# Designing an antibody Fv against a thiamine-binding domain protein

The target is a thiamine-binding protein domain-containing protein from the PVC group.

Target sequence: MIIQAEVSFYPLRTEAVGIEVNRFLTSLRQSGLQVQTGSMSSRITGELAEVFAALTDAFSEVAVHSEGVLVVKASNACPPAGD

Starting Fv, numbered sequentially along each chain: VH: QVQLVQSGAEVKKPGSSVKVSCKASGGDFTSYPLGWVRQAPGQGLEWVGSVNTLTGRPNYARKFQGRVTITADKSSNIAYMELTSLRFEDTAVYYCARYEQIINEKEQKYYQGPMAVWGQGTTVTVSS VL: QSALTQPPSASGSPGQSVTISCTGTYNDVGRNNYVSWYQQHAGKVPKLMIFEVSKRPSGVPDRFSGSKSGNTASLTVSGLQAEDEADYYCSSRASSSRKYVFGGGTKLTVL

Predicted structure:
Amino acid sequence: MIIQAEVSFYPLRTEAVGIEVNRFLTSLRQSGLQVQTGSMSSRITGELAEVFAALTDAFSEVAVHSEGVLVVKASNACPPAGD
Amino acid sequence: QVQLVQSGAEVKKPGSSVKVSCKASGGDFTSYPLGWVRQAPGQGLEWVGSVNTLTGRPNYARKFQGRVTITADKSSNIAYMELTSLRFEDTAVYYCARYEQIINEKEQKYYQGPMAVWGQGTTVTVSS
Amino acid sequence: QSALTQPPSASGSPGQSVTISCTGTYNDVGRNNYVSWYQQHAGKVPKLMIFEVSKRPSGVPDRFSGSKSGNTASLTVSGLQAEDEADYYCSSRASSSRKYVFGGGTKLTVL
Repeated sequence: MIIQAEVSFYPLRTEAVGIEVNRFLTSLRQSGLQVQTGSMSSRITGELAEVFAALTDAFSEVAVHSEGVLVVKASNACPPAGD
Repeated sequence: QVQLVQSGAEVKKPGSSVKVSCKASGGDFTSYPLGWVRQAPGQGLEWVGSVNTLTGRPNYARKFQGRVTITADKSSNIAYMELTSLRFEDTAVYYCARYEQIINEKEQKYYQGPMAVWGQGTTVTVSS
Repeated sequence: QSALTQPPSASGSPGQSVTISCTGTYNDVGRNNYVSWYQQHAGKVPKLMIFEVSKRPSGVPDRFSGSKSGNTASLTVSGLQAEDEADYYCSSRASSSRKYVFGGGTKLTVL
């Protein structure tokens, strides 16, 4: 099942916000999923299990370094992503 | 400039295991995934799997699931591929390669691209 | 996961053009633009020649071009030269599994 997920990661209690956000995105970009970066969030498209595995990995990586909030909006009602 | 240098040739008996290393230099190790491809004598290229170099999460070809372990040590910039329960048909040259990241700037889309930088290959021979 | 189908061989005379096909499924080829082509001379490591169906890396001559129609990608080598004699592999990434696949390879002979 192909889904789209809009995700936002908010590091907490750190002055290194940009570094932690970039670490999160770097993990997602290596997942093999298409990642589209917007001003307020990123969009990920892929198989349901693969999307959530990628999010689990990305959050776990940043959680070693900081506290944070991950917000995920997931939908199966979107057209299949192509390019 | 990224360079990938692999460990030396291996001769192994059936049923044993082999662990091939791939050291990356001249680049940001944790920004790009690494993949493994093998080529048996006289045969084509066969994808074995890949690893997320930041998180260590692997992705394996179905054929190798259960026999292969791919890891990345970001403190040393070395990736490893271990193949167990070796068979004669596992005789091959094993390559590591770094994926490029494709960026569509107009849409701000990022996705995994081709294998652009290749190691020199490691010959693994399985014989009795 | 799924194999990409290439002809086992192709040939042409110097100065001519040769096209090598790579056929897969909709998920492997038709749905997206992840097809790449690699050249491998005997005893050498593979070299990336084409990515994203039709893009050339820096240093690859423009006589190498790629295209796609439906579930079939094509590599065209124009102005054939003796050094183009090599094995050519297509590859793609399956949309659903994020796994890479290679074609079986095509041996290009320059007559």

Every structure and binding outcome described here comes from computational prediction, not from measurement.

## The heavy-chain loops

The first variant combines heavy-chain V51Y and R57K. Of the two, the starting parent and this variant, the better predicted binder is the parent. Heavy-chain R57 in CDR-H2 forms a salt bridge with target D57, while V51 only grazes target Q30. The variant cannot be placed reliably on the target. Lysine keeps the charge, so its shorter reach or the tyrosine's bulk may be responsible.

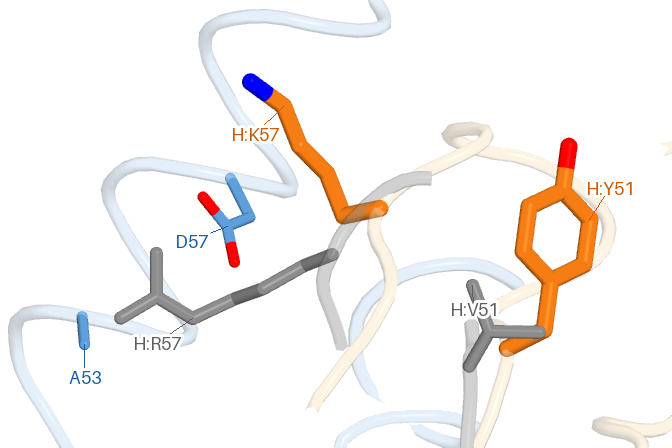
Heavy-chain R57K and V51Y with target A53 and D57, showing old side chains in gray, new ones in orange and target residues in blue. Only one of the repeated predictions is pictured each time, with dashes for its possible hydrogen bonds; the text counts only contacts that most of the models share.

With heavy-chain Y32S and V51Y, the Fv is predicted to bind far less tightly than the parent. Both original residues make only glancing contact with target Q30, and no dependable complex emerges. V51Y is common to both setbacks, but removing the CDR-H1 aromatic ring could also unsettle the loops.

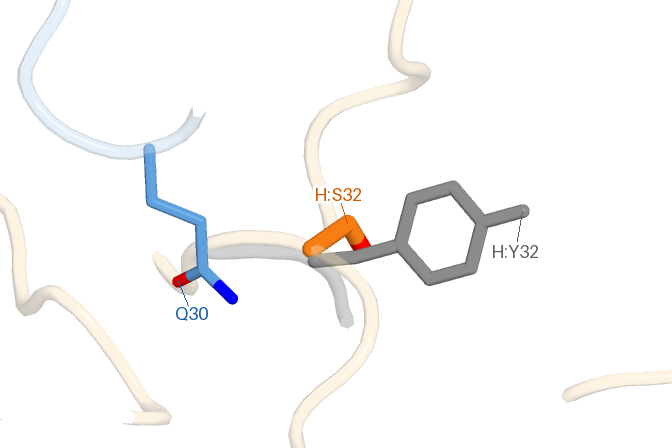
Heavy-chain Y32S with target Q30.

Judged against the parent, heavy-chain T53D with K109F confers greatly diminished predicted binding. T53 hydrogen-bonds to target Q30 through both backbone and side chain. K109, in CDR-H3, lies against target Q34 and Q36 and bonds to the backbone of D83. The variant's binding mode is uncertain, though both replacements remove a side-chain hydrogen-bond donor.

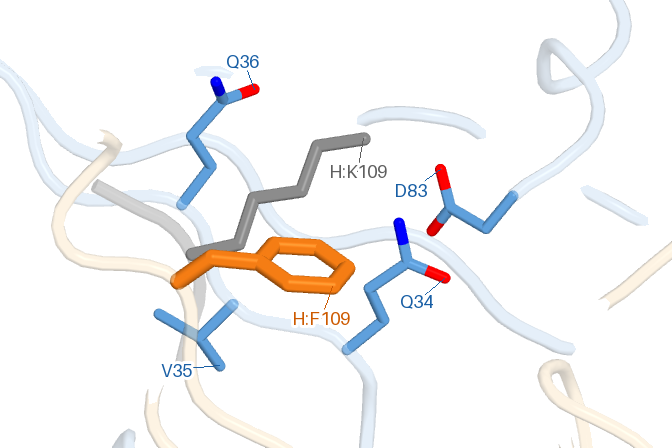
Heavy-chain K109F with target Q34, V35, Q36 and D83.

With the parent as the baseline, heavy-chain L54G plus K109I sharply lowers predicted affinity. L54 rests against target R23, T26, S27 and E61, and glycine has no side chain to fill that space. Isoleucine cannot reproduce the lysine's bond to target D83. Without a trustworthy model of the complex, either loss remains a candidate.

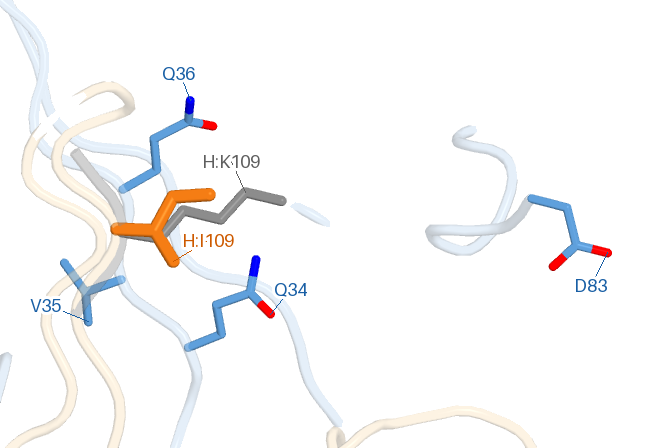
Heavy-chain K109I with target Q34, V35, Q36 and D83.

## CDR-L1 and the target's C-terminal tail

Between the parent and a variant carrying heavy-chain S31G and light-chain R31K, neither is the better predicted binder, so the parent stays. The glycine skims target T26 and Q30 as the serine does. The light-chain arginine brushes target P80 through D83 and the lysine only G82, so both sites look peripheral.

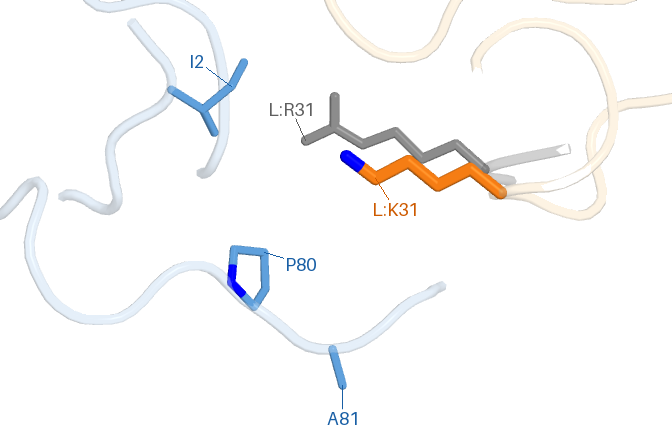
Light-chain R31K with target I2, P80 and A81.

The light-chain N32R variant is predicted to bind more tightly than the parent. Where asparagine scarcely reaches target G82 and D83, arginine hydrogen-bonds to both backbones and forms a salt bridge with D83. A long, positive side chain plausibly suits this acidic chain end. Light-chain R31 also settles against D83, while target D57 trades its salt bridge with heavy-chain R57 for a hydrogen bond with heavy-chain T55. N32R is carried forward.

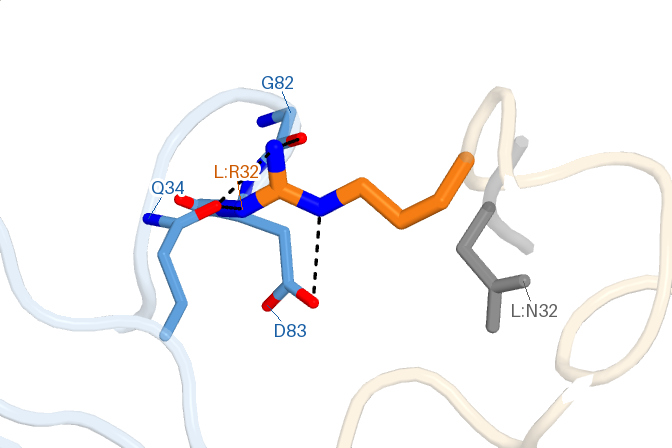
Light-chain N32R with target Q34, G82 and D83.

## Around target Q30 and the neighbouring strand

Against this parent, heavy-chain P33N with light-chain A94I confers improved predicted binding. Proline simply leans on target Q30, whereas asparagine hydrogen-bonds to its backbone and side chain. Heavy-chain N52 shifts its bond from the backbone of target S27 to that of Q30, heavy-chain T53 loses its backbone bond, and heavy-chain R57 regains its salt bridge. Light-chain position 94 has no persistent target contact either way. The asparagine is thus the likelier contributor, though it is not tested alone. Both replacements join the parent.

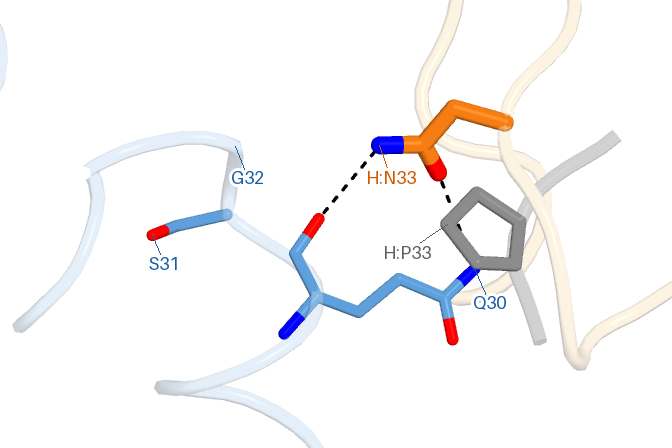
Heavy-chain P33N with target Q30, S31 and G32.

Heavy-chain L54V with light-chain R31K lowers predicted affinity far below the parent's. Leucine sits against target S27, but the shorter valine only grazes Q30 and E61. Light-chain position 31 stays marginal, and heavy-chain N33 gains some contact with target Q30. Since R31K is tolerated in its earlier pairing, suspicion falls on the valine.

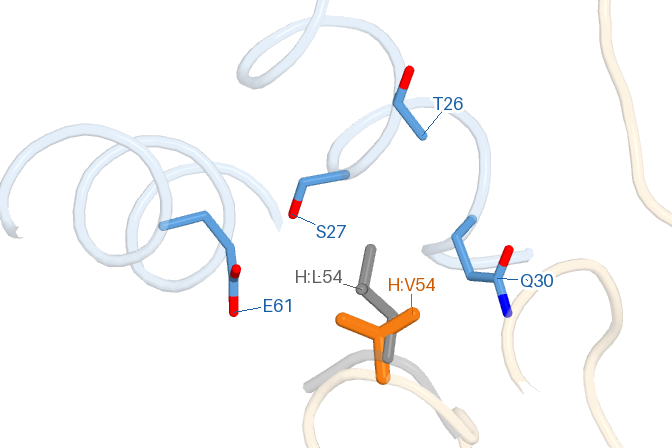
Heavy-chain L54V with target T26, S27, Q30 and E61.

Of the parent and the heavy-chain E107L variant, neither is predicted to bind better. Both residues hydrogen-bond to target Q36 through their own backbone, which probably explains why exchanging an acid for a hydrophobe matters so little. The parent keeps its glutamate.

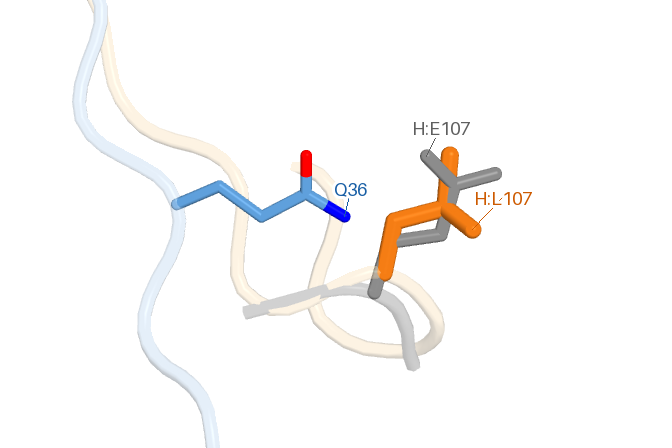
Heavy-chain E107L with target Q36.

The variant with heavy-chain N33S and R57W is expected to bind less tightly than the parent. Serine still hydrogen-bonds to target Q30. Tryptophan spreads over target S31, A53, A54 and D57 but gives up the salt bridge. Heavy-chain N52 and T53 return to their starting contacts, heavy-chain Q101 loses its bond to target R29, and light-chain S96 leaves target I2. The broader aromatic contact apparently does not repay these losses.

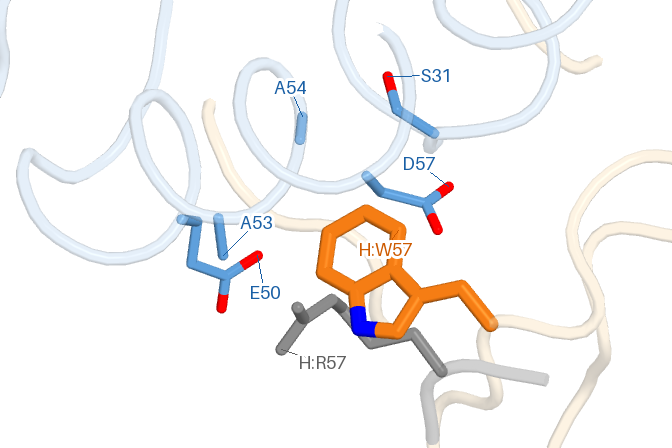
Heavy-chain R57W with target S31, E50, A53, A54 and D57.

Judged against the parent, heavy-chain Y110H with light-chain Y34H confers essentially no change in predicted binding, and neither is kept. Heavy-chain H110 preserves the tyrosine's backbone pairing with target V35 and its contact with R29, and adds a hydrogen bond to R29. The light-chain histidine loses the tyrosine's bond to target Q34. Gain and loss may cancel, or both may be small.

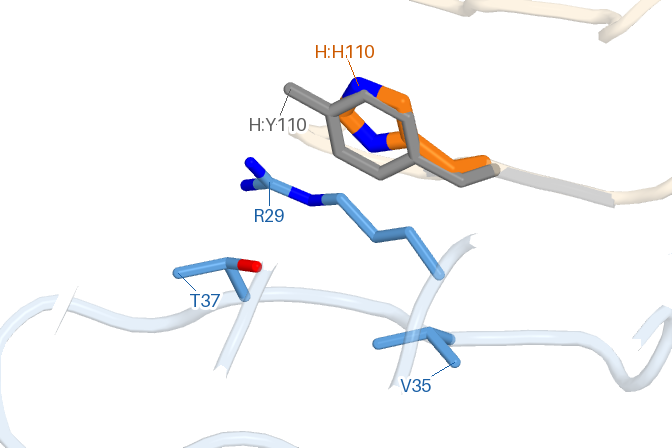
Heavy-chain Y110H with target R29, V35 and T37.

Relative to the parent, heavy-chain L54F plus E107D greatly lowers computed affinity. Phenylalanine keeps the contact with target S27 and adds E61, and aspartate retains the backbone bond to target Q36, so the contacts do not explain the drop. Given that heavy-chain position 107 accepts leucine, an awkward fit of the rigid ring is a reasonable guess.

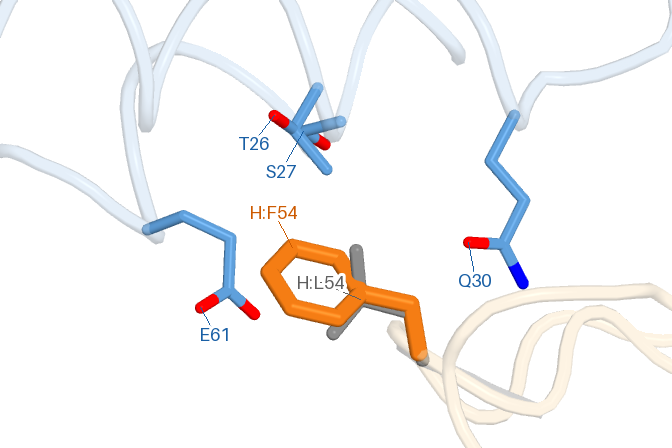
Heavy-chain L54F with target T26, S27, Q30 and E61.

Of the parent and a variant with heavy-chain L54V and Q108H, the better predicted binder is the parent, by a wide margin. Histidine, like glutamine, lies against target T37 and pairs with its backbone. Valine again loses target S27. Seeing the same loss with a different partner replacement strengthens the case against L54V.

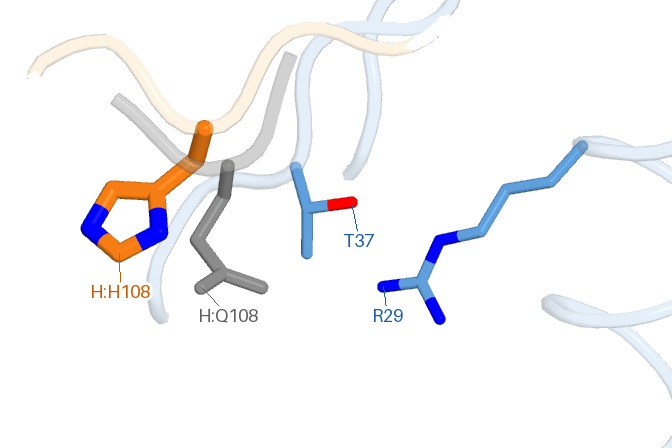
Heavy-chain Q108H with target R29 and T37.

With heavy-chain T53I and Y110D, the modelled binding is much weaker than the parent's, and the Fv finds no well-defined position. Isoleucine lacks the hydroxyl with which T53 bonds to target Q30. Aspartate might complement target R29 in charge, but it removes the ring lying against that residue and could disturb the backbone pairing with target V35. The two effects cannot be separated.

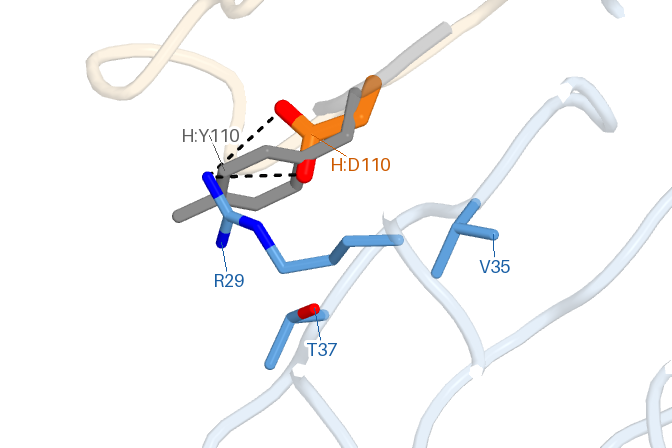
Heavy-chain Y110D with target R29, V35 and T37.

## The light-chain loops and their heavy-chain neighbours

Compared with the parent, light-chain R32N with R98T confers improved predicted binding. In CDR-L3, threonine keeps the arginine's contacts with target G32 and L33, and replaces its salt bridge to E50 with backbone and side-chain hydrogen bonds. The restored N32 lies against target G82 and D83, bonding to the backbone of D83 where arginine bonds to that of G82. Light-chain Y34 gains a bond to D83 too. The compact threonine may seat the loop better, and the tail appears to be held without R32. This variant becomes the parent.

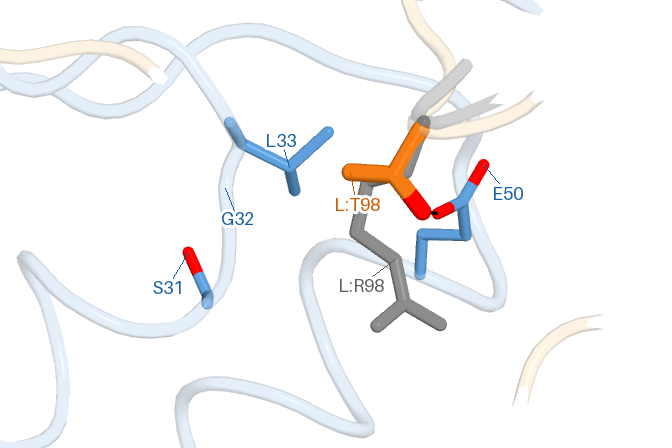
Light-chain R98T with target S31, G32, L33 and E50.

Heavy-chain T30I keeps predicted affinity at the new parent's level and is not adopted. This CDR-H1 residue hydrogen-bonds to target Q30 through its backbone, as isoleucine also does, so the hydroxyl seems dispensable.

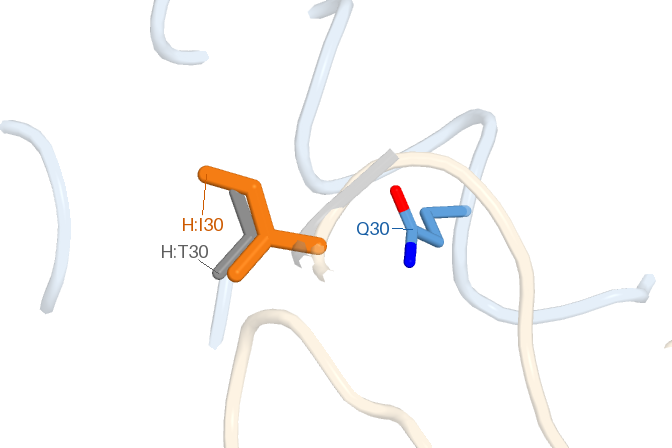
Heavy-chain T30I with target Q30.

Between the parent and a variant with heavy-chain Q101D and light-chain S96R, the parent is by far the better predicted binder. The shorter aspartate loses the glutamine's bond to the backbone of target R29. Arginine keeps the serine's contacts with target I2, G46 and E47, and adds T45, bonds to the P80 and G82 backbones, and a salt bridge with D83. Light-chain R31 and S95 gain bonds to D83 as N32 loses its own. The lost heavy-chain bond may outweigh all this, or rearranging the tail contacts may itself be costly.

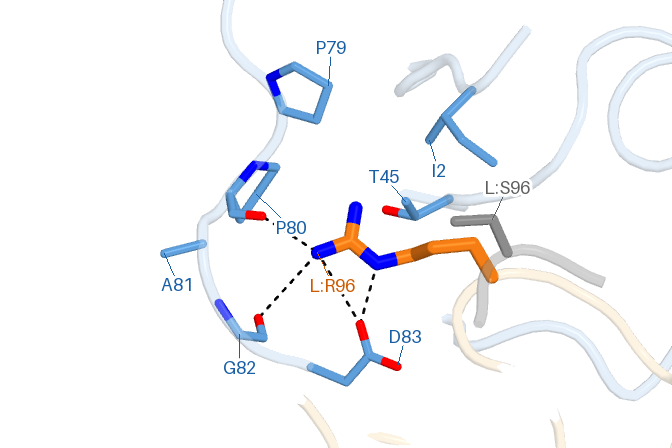
Light-chain S96R with target I2, T45 and P79 through D83.

## The whole interface

The best design carries heavy-chain P33N and light-chain A94I and R98T, with light-chain position 32 back at asparagine. Its interface is confidently modelled, and it is predicted to bind far better than the starting Fv.

Final Fv: VH: QVQLVQSGAEVKKPGSSVKVSCKASGGDFTSYNLGWVRQAPGQGLEWVGSVNTLTGRPNYARKFQGRVTITADKSSNIAYMELTSLRFEDTAVYYCARYEQIINEKEQKYYQGPMAVWGQGTTVTVSS VL: QSALTQPPSASGSPGQSVTISCTGTYNDVGRNNYVSWYQQHAGKVPKLMIFEVSKRPSGVPDRFSGSKSGNTASLTVSGLQAEDEADYYCSSRISSSTKYVFGGGTKLTVL

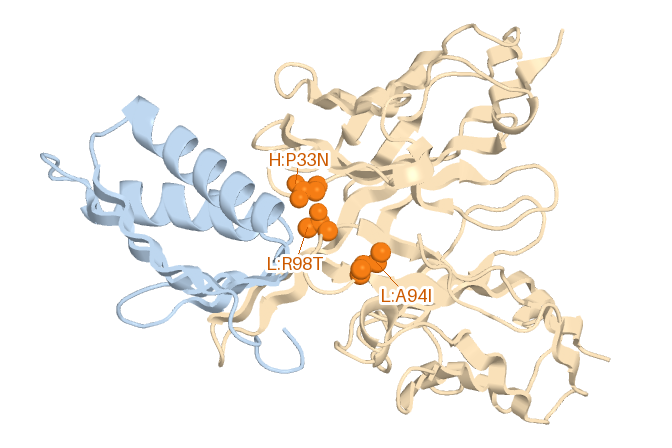
The final complex, with the target in pale blue, the binder in pale orange and side chains that differ from the start as orange spheres.

The predictions favor a binder that surrounds target Q30 with small, neutral hydrogen-bonding groups, here heavy-chain N33, N52 and T53. Beside them they favor leucine at heavy-chain 54, against target S27, and arginine at heavy-chain 57, opposite target D57.

Along target V35 to T37, CDR-H3 holds on largely through the backbone of heavy-chain 107, 108 and 110. That leaves some freedom, with leucine tolerated at 107 and either tyrosine or histidine at 110. Glutamine is favored at heavy-chain 101, where it reaches the backbone of target R29. On the light chain, the preferred combination is polar and mostly compact: T98 at target E50, S96 along E47, and N32 and Y34 at the tail.

The predictions argue against glycine, valine or phenylalanine at heavy-chain 54, tyrosine at 51, aspartate at 101 or 110, hydrophobic replacements for K109, and giving up T53 or R57. Each of these heavy-chain warnings comes from paired replacements, with the most consistent evidence at position 54. Extra contacts from a larger side chain are no assurance of better predicted binding when established polar bonds are lost alongside them.